Binder variants against a PTS EIIA type-2 domain

The target is a PTS EIIA type-2 domain-containing protein from Gammaproteobacteria.

Target sequence: MSQKMITELTNVNLIKGNLQANNKKEVFEELAQMLFENNRVSSKEAFLTDIEAREALSVTSMDGIAYPHAKSKAVTEPAIAVGVKREGIEYGDEEGVKPTVFFMIASPDNGADHHIYVLQELFGKFSEEFIEDIHNAKDENQILNILINS

Starting minibinder sequence: FDPVDRLEKMAREIANDIDVFLRNAKSGKKTIKQLRRYLSDIKDDIDLFLDYGEDVLEEIAKERGQ

Predicted structure:
């Protein structure tokens, strides 16, 4: 029943290999806009409200990767929006690490715990090699291939 | 990335999350629904910690020939 495979929840239209965002709020806006444009959320504003509420509990960053996530009634189809900002974004990590790879995880608010299984799979992939491969990818197809094969 | 260091970071975040919940529960500024949301998010963080912790234990066991 669970949606455990990242590759089933994203595609090249949900990946942006060079985010234009320059700060945390802009990252959330840019990724949520992608989810909205691809019909994965019914309201960008409602979804962002739920993302911000979850983020207010604790900063969703680990070892150079950020994973903003929420269960939201605005999510119509579970999905992951992926973004890359090689310069890094100030994210509020207590150790001062600026994440460069972002996984925004959209989960329906319907009793399924999709985001837990996605996070478990993500933590299994996190490594310096994984991040380096994504940084060296030339386009969104290469990023998707890294996600599929890692 | 040292997997035990990652577990330590996750544990510190869980402790902070609990502190945030307690401060908000005392403040009177959050609804019961908002406080329940905090508890649900803390449970998810604990579940993730436990799941990743099992992976770390498996790696340690392999290193020790166990």

All structures and binding outcomes here are computed predictions, with no measurements behind them.

The first variant combines F1R and M10E, and it ranks worse than the starting design. Originally, binder loop residue Phe1 rests against target Asp63, Phe126, Ser127 and Glu128, while Met10 in binder helix 1 touches target Phe123. The variant cannot be placed reliably. Charged side chains probably suit these aromatic partners poorly, though the two effects cannot be separated.

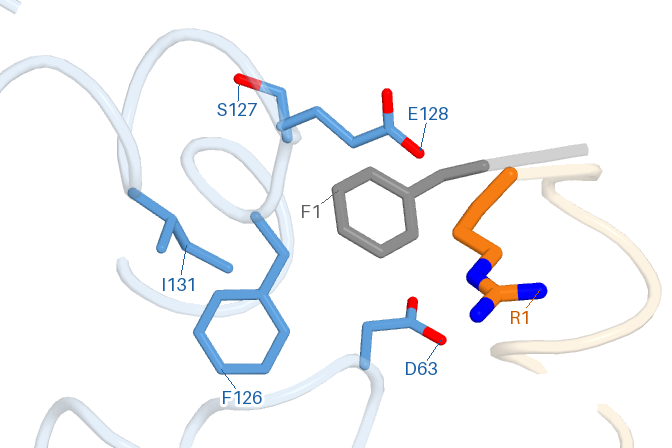
F1R is shown near target Asp63, Phe126, Ser127 and Glu128, with the old side chain gray, the new one orange and target residues blue. Here and below, any dashes link polar atoms that lie close in one sampled model; the text counts only contacts that most of the models share.

With R6L in helix 1, predicted binding is reduced. Binder Arg6 lies against target Met62, Phe123 and Phe126 and forms a salt bridge with Asp63. Leucine offers hydrocarbon surface without arginine's reach or charge, which may explain why the variant's placement is uncertain.

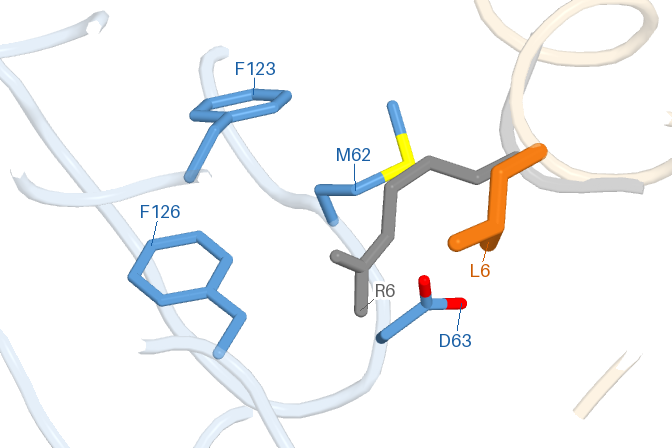
R6L is laid onto the earlier design's pose, beside target Met62, Asp63, Phe123 and Phe126.

The pair D47M and L48P in helix 2 is disfavored by the calculation. Binder Asp47 only grazes target Ile116, whereas binder Leu48 nestles against target Leu119, Gln120 and Phe123. No dependable pose emerges. Proline is the likelier cause because it disrupts helical hydrogen bonding, but neither edit is tested alone.

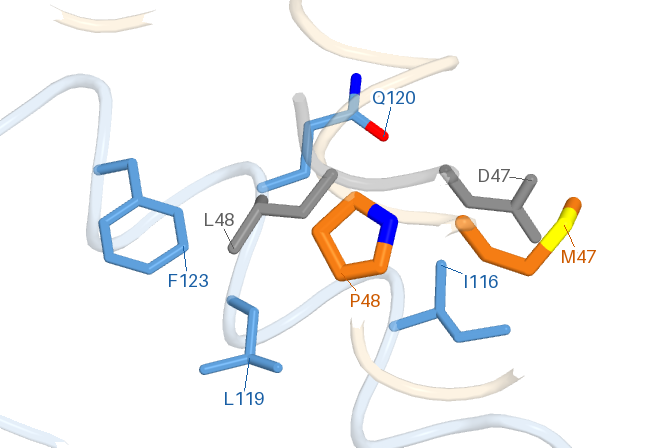
L48P and D47M appear with target Ile116, Leu119, Gln120 and Phe123.

K9T in helix 1 gives a poorer predicted binder. Binder Lys9 touches target Met62 and pairs its charge with Asp63 and Glu95. Short, neutral threonine cannot make those salt bridges, a plausible reason why the model finds no convincing arrangement.

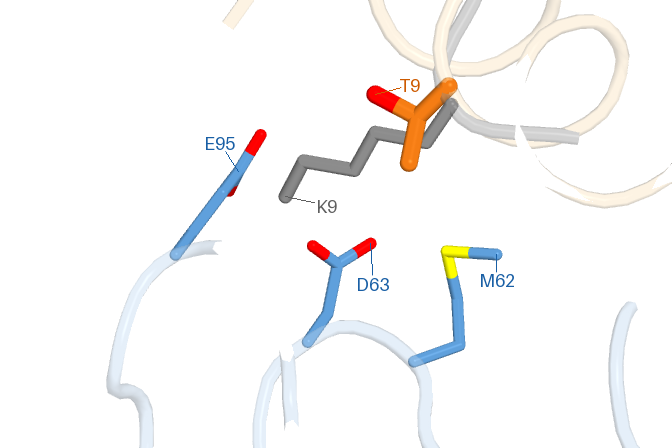
K9T is overlaid on the earlier design's pose, near target Met62, Asp63 and Glu95.

L48K ranks worse, so the starting design remains the running best. The edit puts a charge where binder Leu48 meets target Leu119, Gln120 and Phe123. The new contacts cannot be trusted, but this largely nonpolar patch probably compensates poorly for stripping water from lysine.

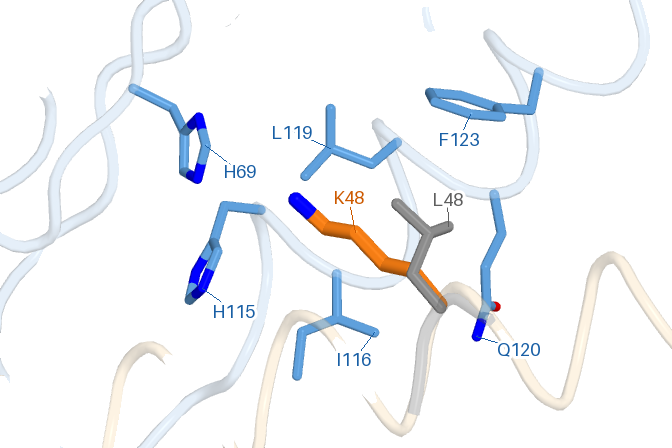
L48K is superimposed on the earlier design's pose, with target Ile116, Leu119, Gln120 and Phe123.

With R37K in helix 2, the modelled interface improves, and this variant becomes the running best. Binder Arg37 forms a salt bridge with target Asp50, while its replacement only brushes target Lys71. That exchange does not explain the gain. Changes farther along the helix may contribute: binder Tyr52 now meets target Phe123, and target Gln120 trades contact with binder Asp51 for a hydrogen bond with binder Asp55.

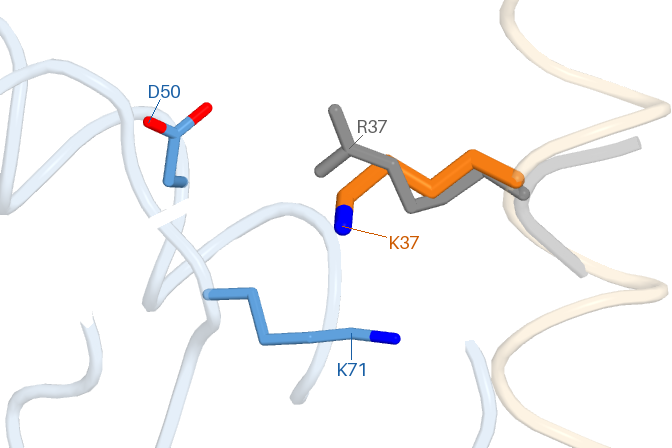
R37K is shown with target Asp50 and Lys71.

Adding D17E and K33E gives a far better predicted binder, and both edits are carried forward. In binder helix 1, Glu17 keeps aspartate's contact with target Leu57 and hydrogen bond to Ser58, and its extra methylene lets it reach target Arg54 for a salt bridge. Binder position 33, in helix 2, has no steady partner before or after. Elsewhere, binder Lys9 swaps its salt bridge with target Asp63 for one with Asp93. The contacts point toward Glu17, although this variant does not isolate it.

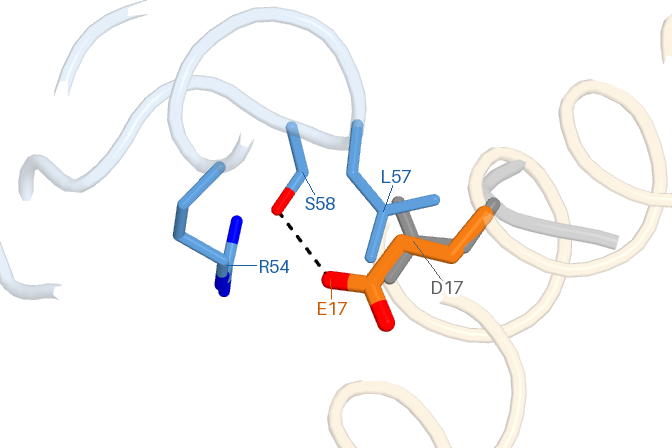
D17E is shown with target Arg54, Leu57 and Ser58.

D47A leaves predicted binding about unchanged and is not kept. Binder Asp47 only skims target Ile116 and Gln120, and alanine makes no lasting contact, suggesting that this side chain contributes little.

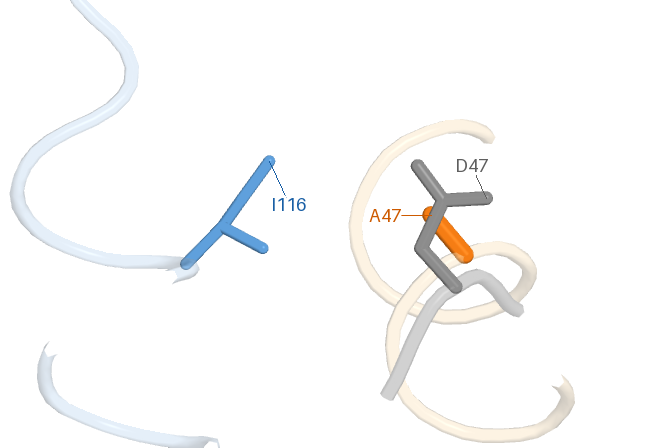
D47A appears beside target Ile116.

M10A ranks worse than the running best. Alanine cannot reach target Phe123 as binder Met10 does, and binder Arg6 also loses contact with that ring. Methionine's long, flexible side chain seems to support the nonpolar packing here.

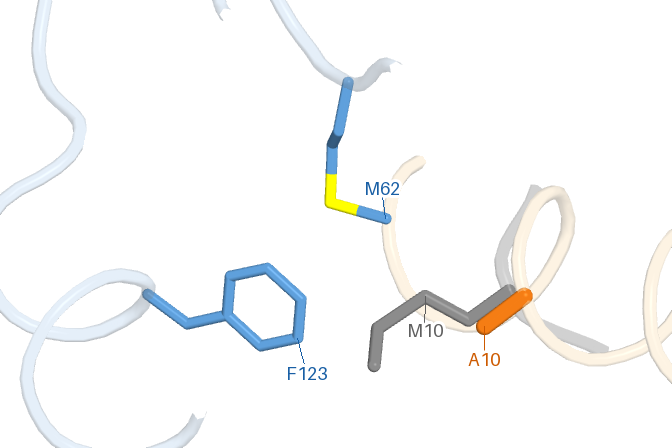
M10A is drawn with target Met62 and Phe123.

With E17H and D51S together, the modelled interface deteriorates sharply. Binder His17 retains the contacts with target Leu57 and Ser58 but lacks the salt bridge to Arg54. In binder helix 2, Ser51 still touches target Gln120 and adds a hydrogen bond to it. The missing charge at position 17 is a plausible cause, though the edits are not separated and binder Arg12 also loses its salt bridge with target Glu95.

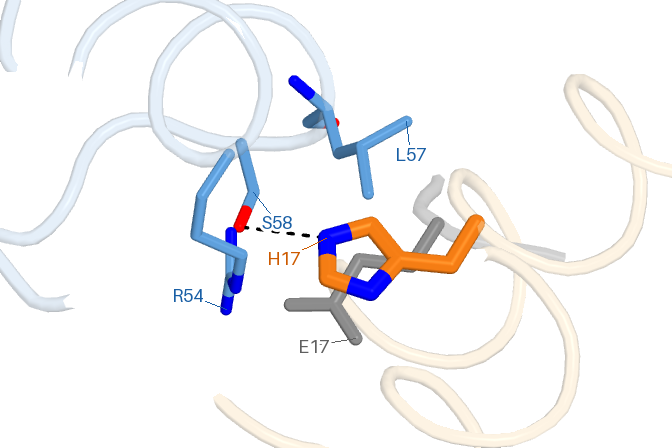
E17H appears with target Arg54, Leu57 and Ser58.

D41I in helix 2 is strongly disfavored by the calculation. Both side chains lie against target Arg54 and Leu57, so the direct contacts explain little, although binder Ser40 loses a hydrogen bond to target Lys71. A small acidic residue may suit the neighborhood of a positive arginine better than branched, nonpolar isoleucine.

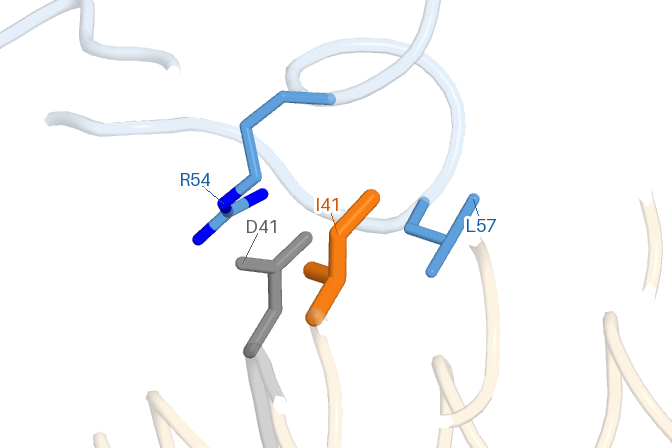
D41I is shown beside target Arg54 and Leu57.

Y38F, also in helix 2, ranks far worse. Only a hydroxyl is removed, yet binder Phe38 fails to hold tyrosine's contact with target Leu57. Binder Val20 also leaves that leucine, and binder Arg6 leaves target Phe123. The packing appears to shift, but the contacts do not reveal why.

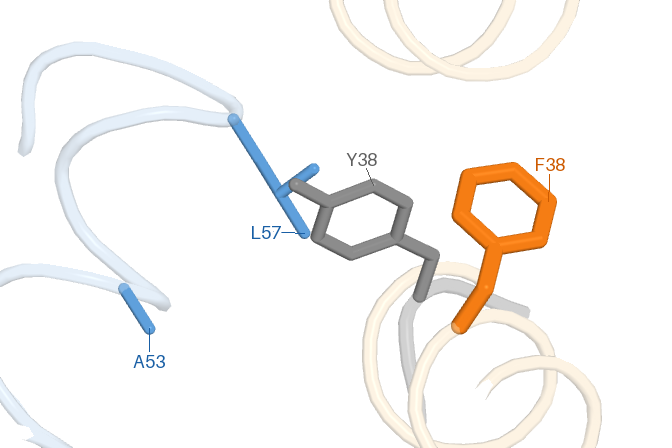
Y38F is drawn with target Ala53 and Leu57.

D51L improves predicted binding and joins the running best. Where binder Asp51 touches only target Gln120, leucine lies against both Gln120 and Tyr117, and binder Asp55 regains its hydrogen bond to that glutamine. Covering the aromatic ring with a nonpolar side chain may outweigh the losses elsewhere, which include hydrogen bonds from binder Arg6 and Lys9 to the target backbone.

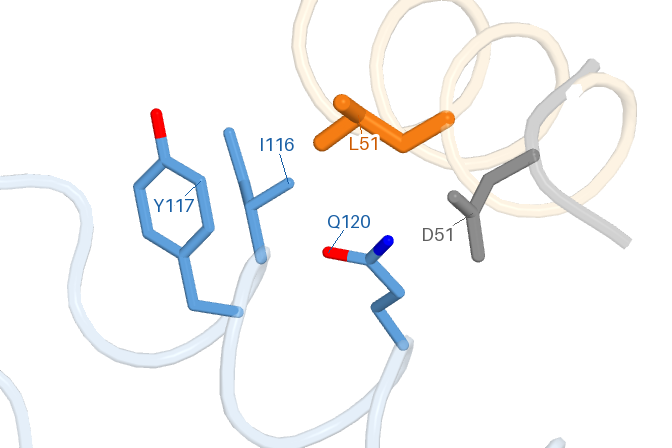
D51L appears with target Ile116, Tyr117 and Gln120.

E17W makes a much poorer predicted binder. Binder Trp17 spreads across target Arg54, Leu57 and Ser58 and hydrogen-bonds to the Leu57 backbone, but gives up glutamate's salt bridge to Arg54 and hydrogen bond to Ser58. Added bulk apparently cannot replace those polar interactions.

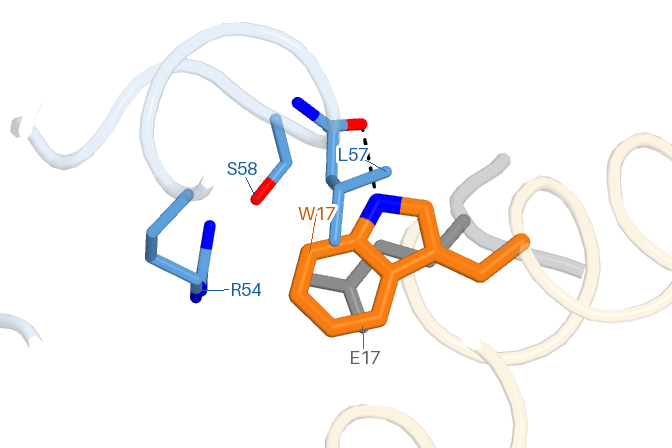
E17W is shown with target Arg54, Leu57 and Ser58.

With M10S, predicted binding is reduced. Binder Ser10 makes only a glancing contact with target Met62, and target Phe123 loses its packing against binder positions 10 and 6. Alanine gives the same losses, which suggests that side-chain length matters here.

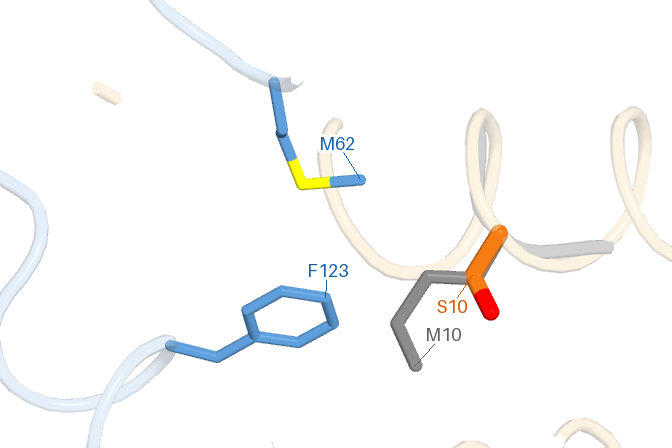
M10S appears beside target Met62 and Phe123.

The combination of D44L and D47V in helix 2 ranks far worse. Binder Asp44, although near the like charge of target Asp113, forms a salt bridge with target Lys71, hydrogen-bonds to His115 and touches Ile116. Binder Asp47 hardly meets the target. The variant has no reliable pose, and leucine's inability to make those polar bonds is the likelier cause, though valine's low helix propensity could contribute.

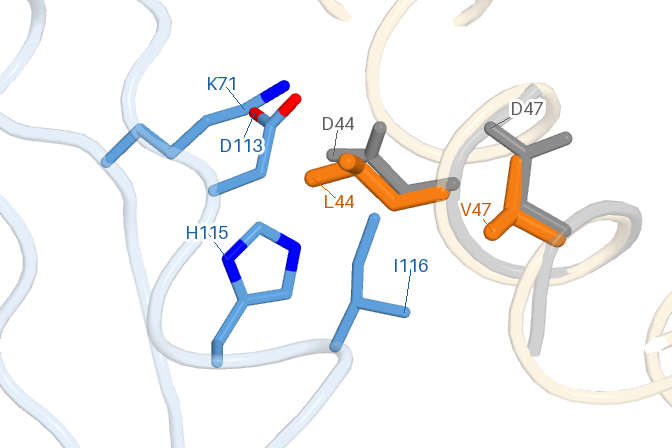
D44L and D47V are laid onto the earlier design's pose, near target Lys71, Asp113, His115 and Ile116.

D47H ranks about level with the running best and is not adopted. Binder His47 rests against target Ile116, which aspartate only brushes. An added contact does not necessarily bring a predicted gain.

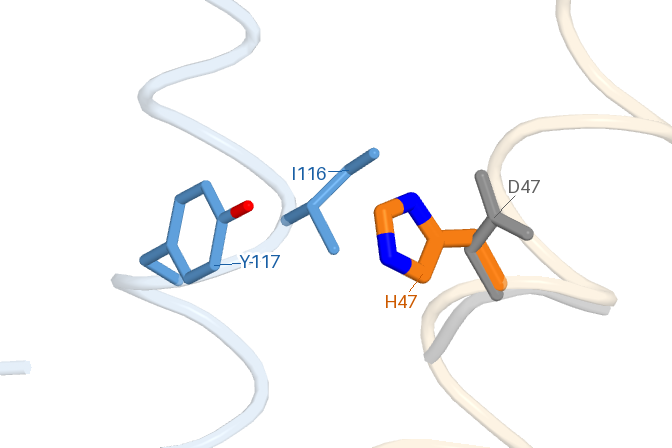
D47H is drawn with target Ile116 and Tyr117.

With E17V, the modelled interface deteriorates greatly. Binder Val17 still touches target Leu57 but cannot make glutamate's bonds to Arg54 and Ser58. Binder Val20 and Asp41 also lose contact with target Leu57 and Arg54, respectively. Together with histidine, tryptophan and the shorter aspartate, this suggests that the site favors both negative charge and reach.

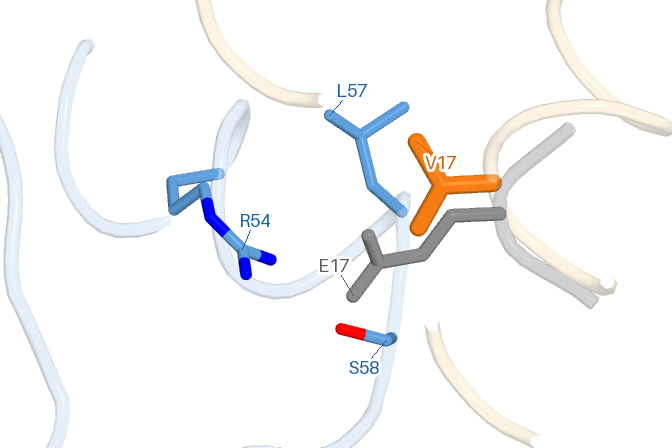
E17V appears with target Arg54, Leu57 and Ser58.

N16Q in helix 1, paired with Y38A, leaves predicted binding essentially unchanged, and neither edit is kept. Binder Gln16, like asparagine, only skims the target around Leu57, while binder Ala38 preserves tyrosine's contact with that residue. Compensation between the edits is possible, but a ring at position 38 seems dispensable in this setting. Why phenylalanine fares so much worse remains unclear.

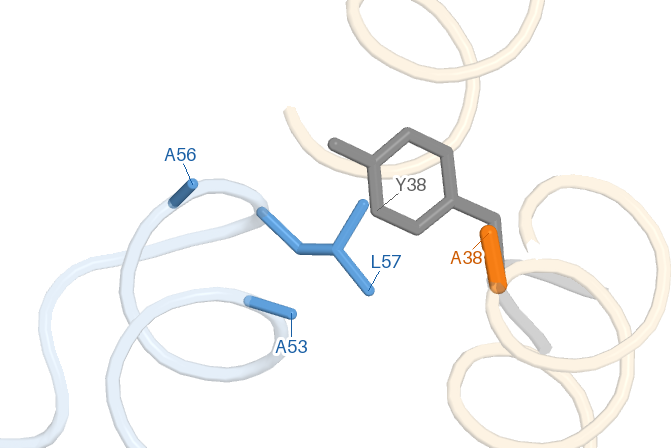
Y38A is shown with target Ala53, Ala56 and Leu57.

The best design overall carries D17E, K33E, R37K and D51L. It ranks far better than the start, and its interface is confidently predicted.

Final sequence: FDPVDRLEKMAREIANEIDVFLRNAKSGKKTIEQLRKYLSDIKDDIDLFLLYGEDVLEEIAKERGQ

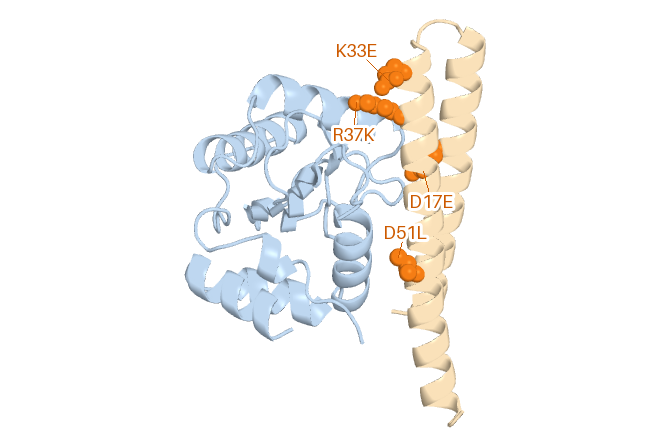
The whole final complex shows the target in pale blue and the binder in pale orange, with side chains that differ from the start as orange spheres.

Against this target, the predictions favor nonpolar side chains along the helix bearing target Tyr117, Leu119 and Phe123. Binder Met10, Leu48, Leu51 and Tyr52 cover that surface. Beside it, they favor long, positive side chains at binder positions 6 and 9, which can lie against target Met62 while reaching the acidic patch of Asp63 and Glu95.

Around target Arg54, the preference is for acids: glutamate at binder position 17, which also hydrogen-bonds to target Ser58, and aspartate at binder position 41. Binder Asp45 pairs with the same arginine, while binder Asp44 engages target Lys71 and His115. Binder Val20, Tyr38 and Ile42 surround target Leu57, and binder Lys37 forms a salt bridge with target Asp50 in the final model.

On the binder, the calculations disfavor shortening Met10, putting lysine or probably proline at position 48, and placing phenylalanine at 38. They also disfavor the variants that remove charge at 6, 9, 17, 41 or 44, the last tested only in a pair. Position 47 accepts alanine or histidine with no clear predicted benefit. The favored pattern adds nonpolar packing where the target offers a matching surface and keeps the charged side chains that anchor it.